The target was a bacterial DUF4248 domain-containing protein, possibly just one domain of it: MEMRTYTKSELARLYFPMLDADLAMRKLRRWIKQNPALDEALSLCHVSKNADFYSRKQVSLIVEYFDEP

The starting binder was a nanobody, numbered sequentially along its chain: QVQLQESGGGLVQPGGSLRLSCAASGDIDRIYDVGWYRQAPGHQRELVAVKLDDGTEKYTESVKGRFTISRDNARKMVYLQMNSLKPEDTAVYYCNAEIRGKGPPNYQGKDYWGQGTQVTVSS

Backbone model:
């Protein structure tokens, strides 16, 4: 996959292609919360928690923990 | 290792009921999201019902009000109660679960699939 900014729904659908966007996003969020170190690292990337996207740096961190989809 | 096995499929008349069971076995630490999917001949596998770890349930529109997903964590079982069955429900039904095995820390659950159980609704 390309390391770039993704919307949260876009990235979640890559990891869980059988789920609709809402379900996929809920599942990815749970995966992140189950890894407190990842959750903390994402919060330190200077992107609002309410943003509808992950930055390139955040995507790289997610892929580091969960591998490419 | 970890395995899912469905049971409870069979032949039933329209308007009838079936209860599918899915047993998770093996080296299991935790079961997260669970779901049921189905595939009719010539069609792609489609979502039927899902129950997320946070308790959220979702059903495909054609089964709402007729099907109910449930689980028994102590027995590591997932169920699909299917009522008011229609010929259009004929398919192979697959259990899906996100399961974390026992082992070193920091494991994501992985998605596992059963081999399927045939449900046939025939007039």
């Amino acid at each position: 996959m390309e390391m770039r900014t993704y919307t949260k729904s876009e990235l979640a659908r890559l990891y869980f292609p059988m789920l609709d966007a809402d379900l996929a996003m809920r599942k990815l969020r749970r995966w992140i919360k189950q890894n407190p170190a990842l959750d903390e690292a994402l919060s330190l990337c200077h992107v609002s928690k309410n943003a509808d996207f992950y930055s390139r740096k955040q995507v790289s961190l997610i892929v580091e923990y969960f591998d490419e989809p | 290792q970890v395995q899912l096995q469905e049971s409870g499929g069979g032949l039933v008349q329209p308007g009838g009921s079936l209860r599918l069971s899915c047993a998770a076995s093996g080296d299991i630490d935790r079961i997260y999201d669970v779901g049921w999917y189905r595939q009719a001949p010539g069609h792609q596998r489609e979502l039927v019902a899902v129950k997320l770890d946070d308790g959220t349930e979702k059903y495909t529109e054609s089964v709402k009000g007729r099907f109910t997903i449930s689980r028994d964590n102590a027995r590591k079982m997932v169920y699909l109660q299917m009522n008011s069955l229609k010929p259009e429900d004929t398919a192979v039904y697959y259990c899906n679960a996100e399961i974390r095995g026992k082992g070193p820390p920091n494991y994501q659950g992985k998605d596992y699939w059963g081999q399927g159980t045939q449900v046939t609704v025939s007039s």

All the structures and binding effects that follow came from computation, and none was measured.

## Trial 1: Asp33→Glu

Our model estimated that Asp33→Glu, in the nanobody's CDR1 loop, diminished binding. The mutation kept the negative charge and moved it out by one carbon. Neither version could be placed reliably on the target, so we had no contacts to explain the drop. The starting design remained the incumbent, our best so far.

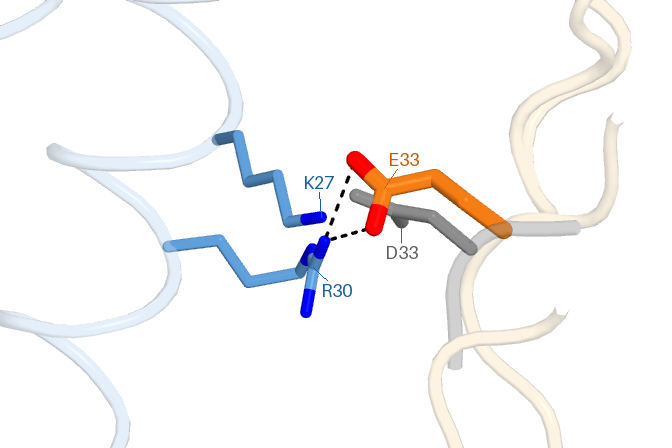
Asp33→Glu near target Lys27 and Arg30, with the old side chain in gray, the new one in orange and target residues in blue. Throughout, dashed lines are the polar contacts of just the one model drawn; the text goes by what most predictions agree on, which may be fewer bonds.

## Trial 2: Glu98→Lys

Next to the incumbent, the Glu98→Lys variant was predicted to bind worse. This reversed a charge in CDR3. A positively charged patch on the target could have disfavored lysine, but without a dependable pose that was only a guess. Glu98 stayed.

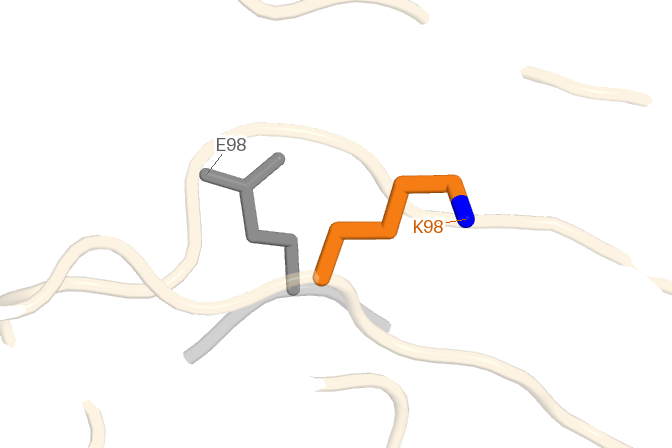
Glu98→Lys, with the old binder laid onto the new pose and no target residue close enough to draw.

## Trial 3: Asp54→Tyr/Glu98→Phe/Gly109→Phe

Asp54→Tyr/Glu98→Phe/Gly109→Phe was likely a setback. Aromatic rings replaced an acid in CDR2, and an acid and a flexible glycine in CDR3. The extra bulk produced no convincing binding mode, and we could not separate the three effects. None was kept.

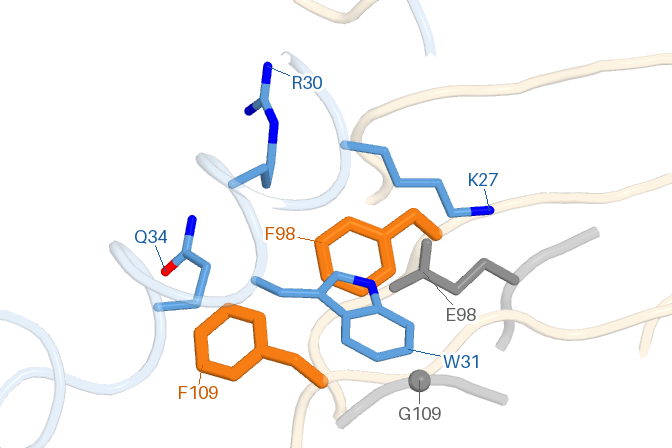
Glu98→Phe and Gly109→Phe, shown with target Lys27, Arg30, Trp31 and Gln34.

## Trial 4: Asp33→Ser

Grafting Asp33→Ser onto the incumbent loosened its predicted grip on the target. Serine was small and polar but carried no charge. The pose was still uncertain, so all we learned was that aspartate did better here than either a longer acid or a small neutral residue.

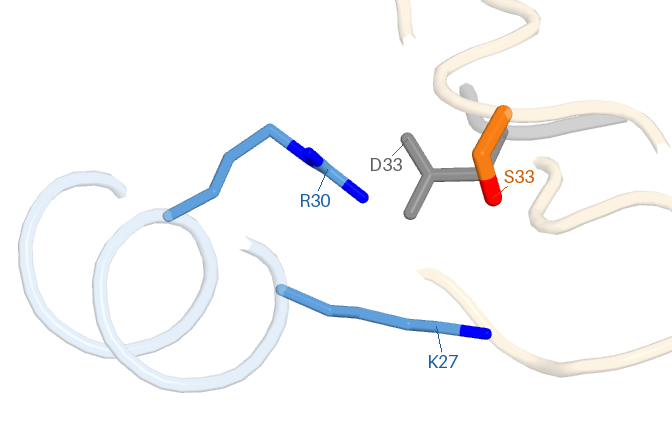
Asp33→Ser beside target Lys27 and Arg30.

## Trial 5: Thr56→Arg

With Thr56→Arg, computed binding stayed about where it was. A long, positive side chain replaced a short, polar one in CDR2, and the nanobody still found no settled position on the target. We carried on with the starting design.

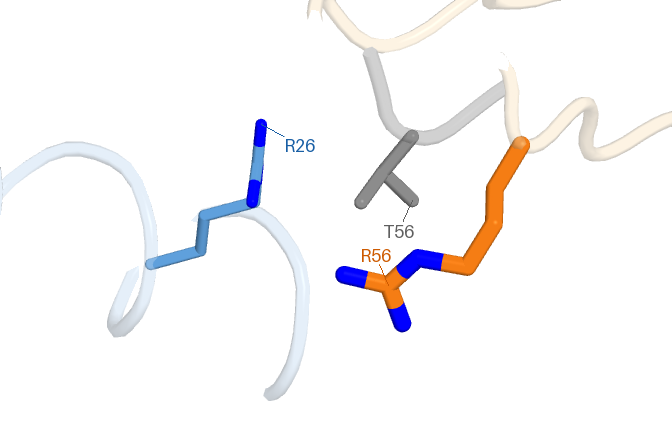
Thr56→Arg near target Arg26.

## Trial 6: Tyr32→Asn/Asp53→Leu/Gln108→His

Once Tyr32→Asn/Asp53→Leu/Gln108→His was swapped in, the nanobody ended up a stronger predicted binder. For the first time we had a pose we could interpret. His108, in CDR3, rested against the target's Trp31 and Phe66, while Asn32 in CDR1 and Leu53 in CDR2 only grazed the target's Arg30.

A histidine ring could plausibly offer those aromatics a better surface than glutamine had. But the mutations arrived together, so none could claim the gain alone. All three went into the new incumbent.

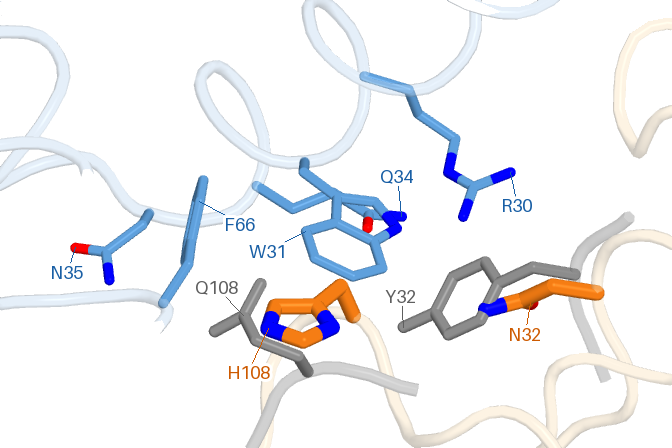
Gln108→His and Tyr32→Asn, shown with target Arg30, Trp31, Gln34, Asn35 and Phe66.

## Trial 7: Asp33→Tyr/Thr56→Tyr/Tyr107→His

Our model estimated that Asp33→Tyr/Thr56→Tyr/Tyr107→His sharply diminished binding. In the incumbent, Asp33 formed salt bridges with the target's Lys27 and Arg30. Thr56 brushed target Leu23 and Arg26, and Tyr107, in CDR3, lay against target Gln34 and Asn35.

The variant had no reliable pose. Losing the salt bridges was a natural suspect, although the other two mutations could have contributed. We dropped the set.

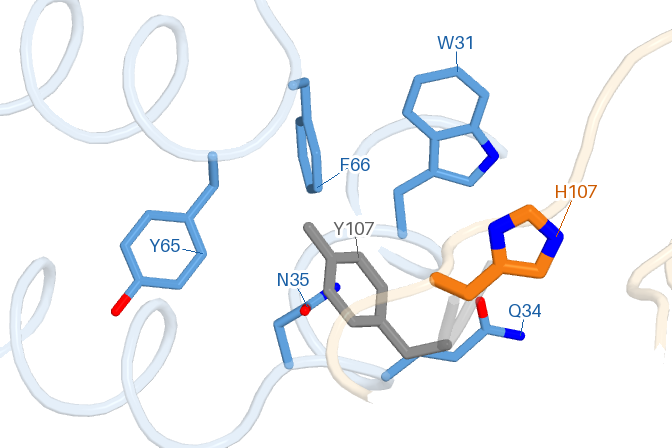
Tyr107→His, shown with target Trp31, Gln34, Asn35, Tyr65 and Phe66.

## Trial 8: Arg100→Leu/Tyr107→Pro/His108→Gly

Next to the incumbent, the Arg100→Leu/Tyr107→Pro/His108→Gly variant was expected to bind far worse, and its placement became uncertain. Arg100 had made no lasting contact with the target, whereas Tyr107 had leaned on target Gln34 and Asn35, and His108 on Trp31 and Phe66.

Both rings were now gone, and a rigid proline sat beside a flexible glycine. That may have reshaped CDR3, but this trial could not assign blame. The incumbent stood.

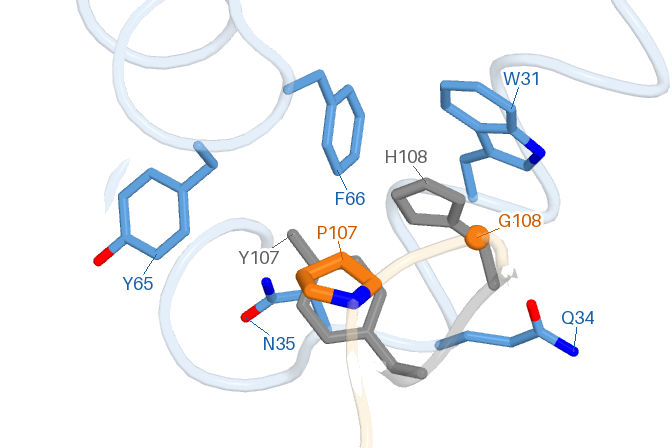
Tyr107→Pro and His108→Gly laid onto the earlier design's pose, with target Trp31, Gln34, Asn35, Tyr65 and Phe66.

## Trial 9: Asp33→Lys/Thr56→Gln/His108→Val

Asp33→Lys/Thr56→Gln/His108→Val was likely a major setback. Lysine put a positive charge where aspartate had paired with the target's Lys27 and Arg30. Valine removed the ring that had met target Trp31 and Phe66, and glutamine replaced a threonine that hardly reached Leu23 and Arg26.

Charge repulsion, lost packing or both could have explained why no clear pose survived. We kept none of these mutations.

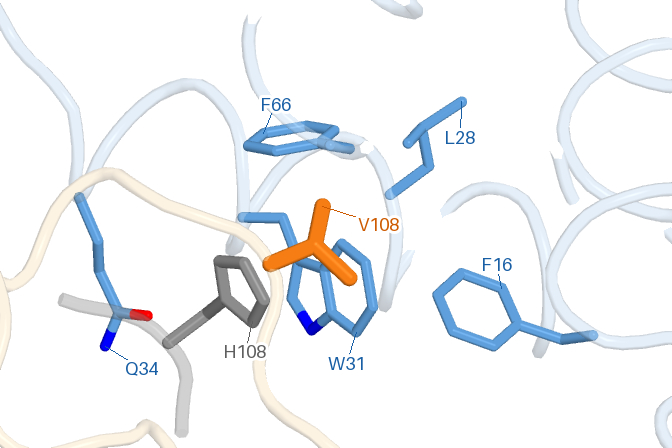
His108→Val laid onto the earlier design's pose, with target Phe16, Leu28, Trp31, Gln34 and Phe66.

## Trial 10: Asp33→Gln

Grafting Asp33→Gln onto the incumbent greatly loosened its modelled grip. Here position 33 changed alone, and that was enough to leave the pose unresolved. Glutamine could form hydrogen bonds, but it could not replace the salt bridges to target Lys27 and Arg30.

Glutamate had also fallen short, albeit in the starting design, so aspartate's short reach probably mattered along with its charge. Asp33 stayed.

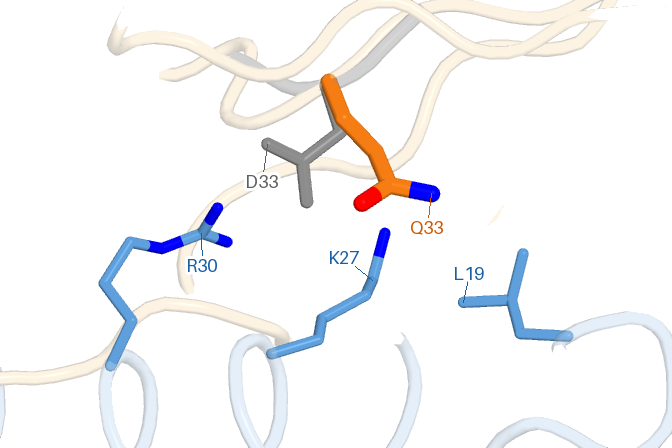
Asp33→Gln laid onto the earlier design's pose, with target Leu19, Lys27 and Arg30.

## Trial 11: Glu57→Ile

With Glu57→Ile, predicted binding went up. Neither side chain at this CDR2 position touched the target consistently, so contacts did not explain the gain. Isoleucine, a branched residue that favors extended strands, may have steadied the local backbone. Ile57 joined the incumbent.

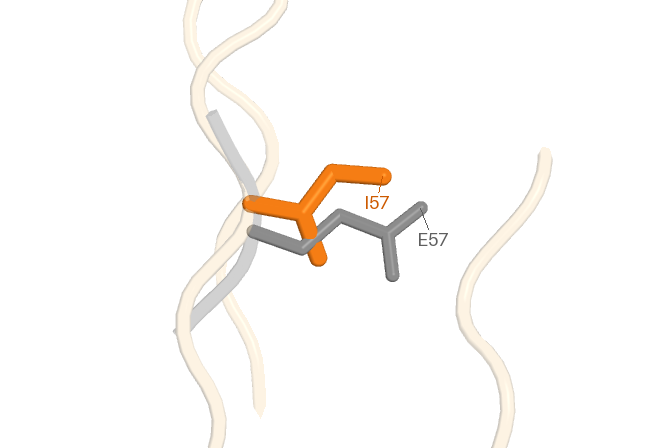
Glu57→Ile, with no target residue close enough to draw.

## Trial 12: Tyr107→Gly

With Tyr107→Gly swapped in, the nanobody was predicted to bind much like the incumbent. Tyrosine had packed against the target's Asn35, while glycine merely skimmed Gln34 and Asn35. Removing the whole side chain at so little cost suggested that the ring contributed little in this design. With nothing gained, Tyr107 was retained.

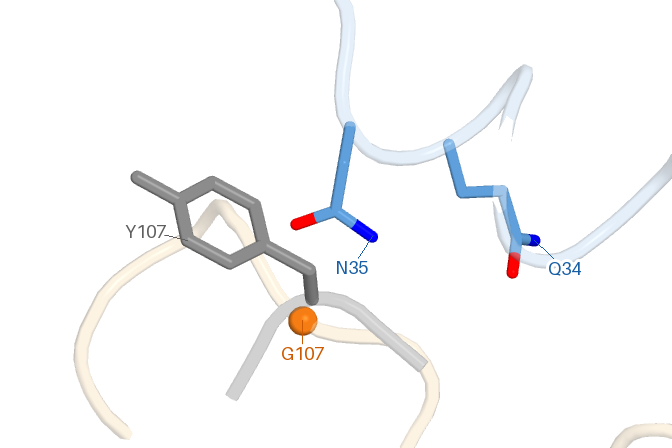
Tyr107→Gly beside target Gln34 and Asn35.

## Trial 13: Arg100→Leu

Our model estimated that Arg100→Leu greatly boosted binding. Neither arginine nor leucine held a steady contact with the target from this CDR3 position, and the new interactions appeared elsewhere. Asp33 now packed against target Lys27, while Tyr107 gained a backbone hydrogen bond to target Asn35 and packing against Tyr65.

The effect therefore seemed indirect. Leucine may have let the loop settle differently, or removing a positive charge may have eased the approach to a lysine- and arginine-bearing surface. The same mutation had been part of trial 8, where its companions had apparently masked any benefit. This variant became the incumbent.

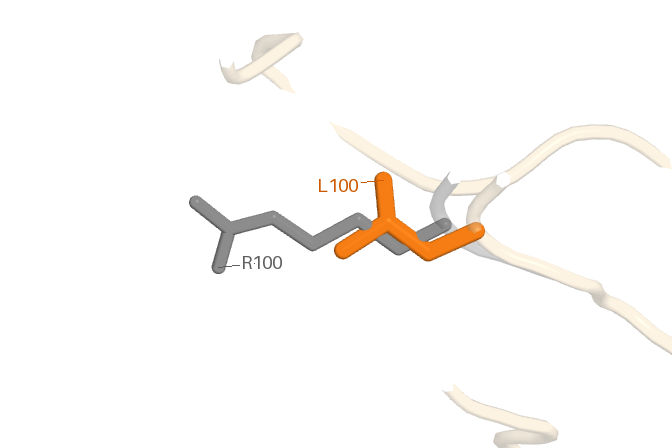
Arg100→Leu, with no target residue near enough to be shown.

## Trial 14: Asp33→Ile

Next to the incumbent, the Asp33→Ile variant bound far worse in the predictions. Aspartate had both packed on target Lys27 and paired its charge with Lys27 and Arg30. Isoleucine offered only a hydrophobic surface, and the nanobody no longer docked convincingly. Even this improved design appeared to depend on the short acid, so we left it in place.

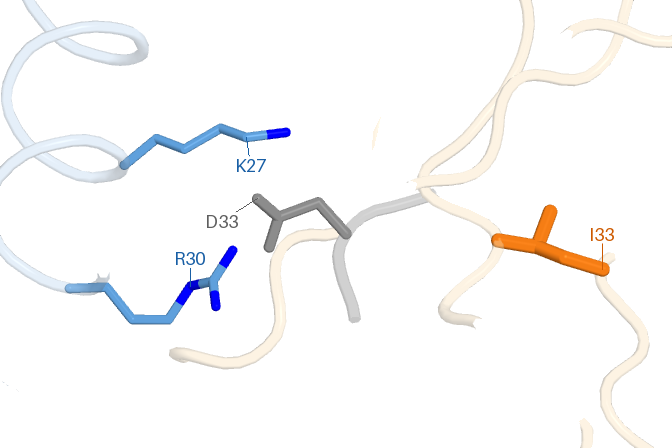
Asp33→Ile laid onto the earlier design's pose, with target Lys27 and Arg30.

## Trial 15: Asp54→Asn

Asp54→Asn was likely a setback. In the incumbent, this CDR2 aspartate formed a salt bridge with the target's Arg26, which asparagine only just reached. The two side chains were nearly identical in size and shape, so the missing charge was the most plausible cause. Asp54 stayed.

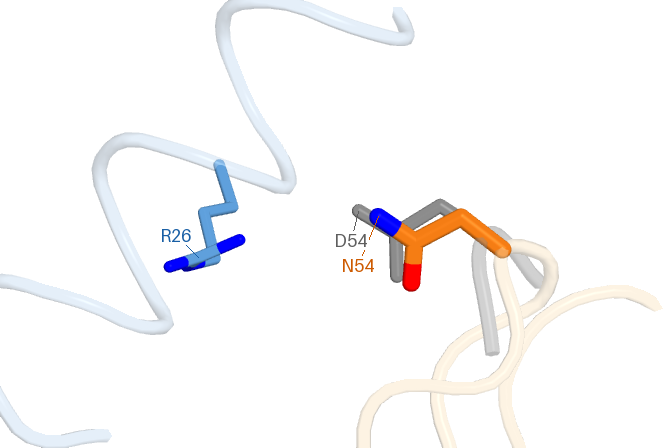
Asp54→Asn beside target Arg26.

## Trial 16: Tyr107→Pro

Grafting Tyr107→Pro onto the incumbent severely loosened its computed grip. Tyr107 had made a backbone hydrogen bond to target Asn35 and had packed against Asn35, Tyr65 and Phe66. Proline lost all of that and rested on Gln34 instead. A new salt bridge from the nanobody's Asp111 to target Lys27 did not compensate.

Because glycine had been tolerated earlier, the missing aromatic ring seemed an insufficient explanation. More probably, proline's constrained backbone, which lacks an amide hydrogen, did not suit the loop. We set it aside.

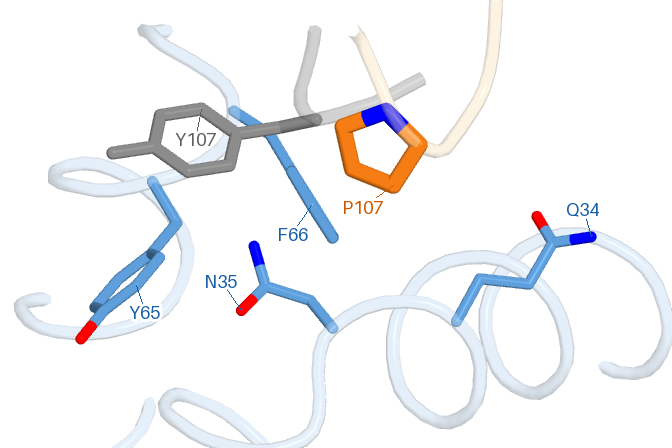
Tyr107→Pro, shown with target Gln34, Asn35, Tyr65 and Phe66.

## Trial 17: Tyr107→Leu

With Tyr107→Leu, predicted binding essentially stayed put. Leucine preserved the backbone hydrogen bond to target Asn35 and the packing against Asn35, Tyr65 and Phe66. The salt bridge from Asp111 to target Lys27 appeared again, with no net benefit. This supported the idea that the backbone at 107 mattered more than aromaticity. The incumbent was unchanged.

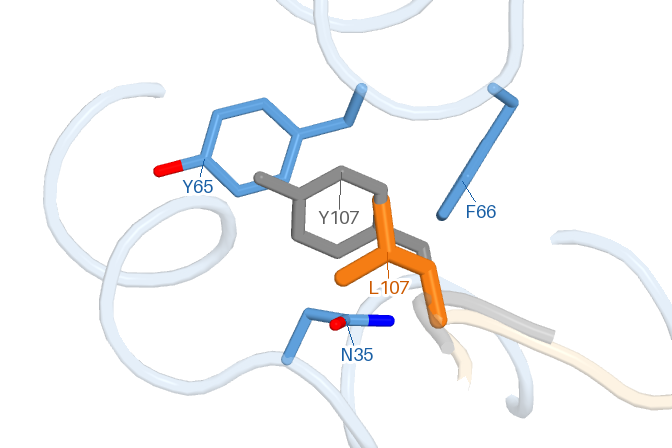
Tyr107→Leu, shown with target Asn35, Tyr65 and Phe66.

## The design and its interface

The best design overall came from trial 13 and carried Tyr32→Asn/Asp53→Leu/Glu57→Ile/Arg100→Leu/Gln108→His. It had a well-defined modelled interface and was predicted to bind far better than the starting nanobody.

Its sequence was: QVQLQESGGGLVQPGGSLRLSCAASGDIDRINDVGWYRQAPGHQRELVAVKLLDGTIKYTESVKGRFTISRDNARKMVYLQMNSLKPEDTAVYYCNAEILGKGPPNYHGKDYWGQGTQVTVSS

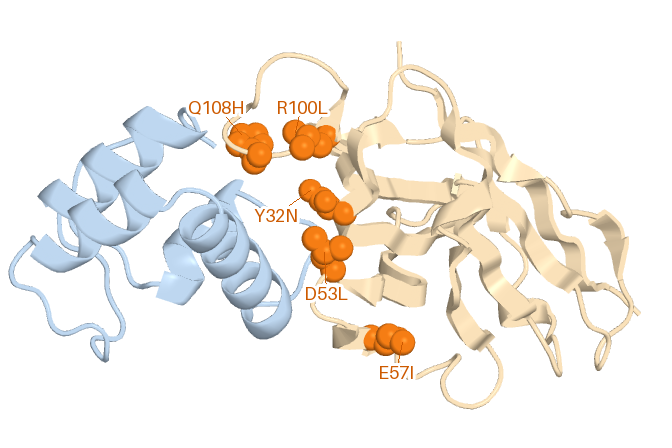
The final complex, with the target in pale blue, the binder in pale orange and the side chains that differ from the start as orange spheres.

What the predictions favored was a set of acids facing the target's helical Arg26, Lys27 and Arg30. Asp33 paired with Lys27 and Arg30, and no replacement matched it. Asp54 paired with Arg26 and appeared to need its charge. Glu98 also bridged to Lys27 and Arg30, besides packing on and hydrogen bonding to Trp31, which in hindsight fitted the poorer predictions for variants with lysine or phenylalanine there.

Around those charges, the model favored close packing. His108 covered target Trp31 and Phe66, though it was never tested alone. Position 107 accepted tyrosine or leucine against Asn35, Tyr65 and Phe66, with its backbone bonded to Asn35. The nanobody's Asn32 and Leu53 lay against Arg30, Leu52 and Thr56 against Arg26, and Val50, Leu52 and Lys58 against Leu23. Lys58 also paired with target Asp20, while framework residues Tyr37 and Arg45 met target Met18.

Away from direct contact, the predictions preferred isoleucine at 57 and leucine at 100 to the original charged residues. They argued against neutralizing or reversing the interface acids, lengthening Asp33, or putting proline at 107.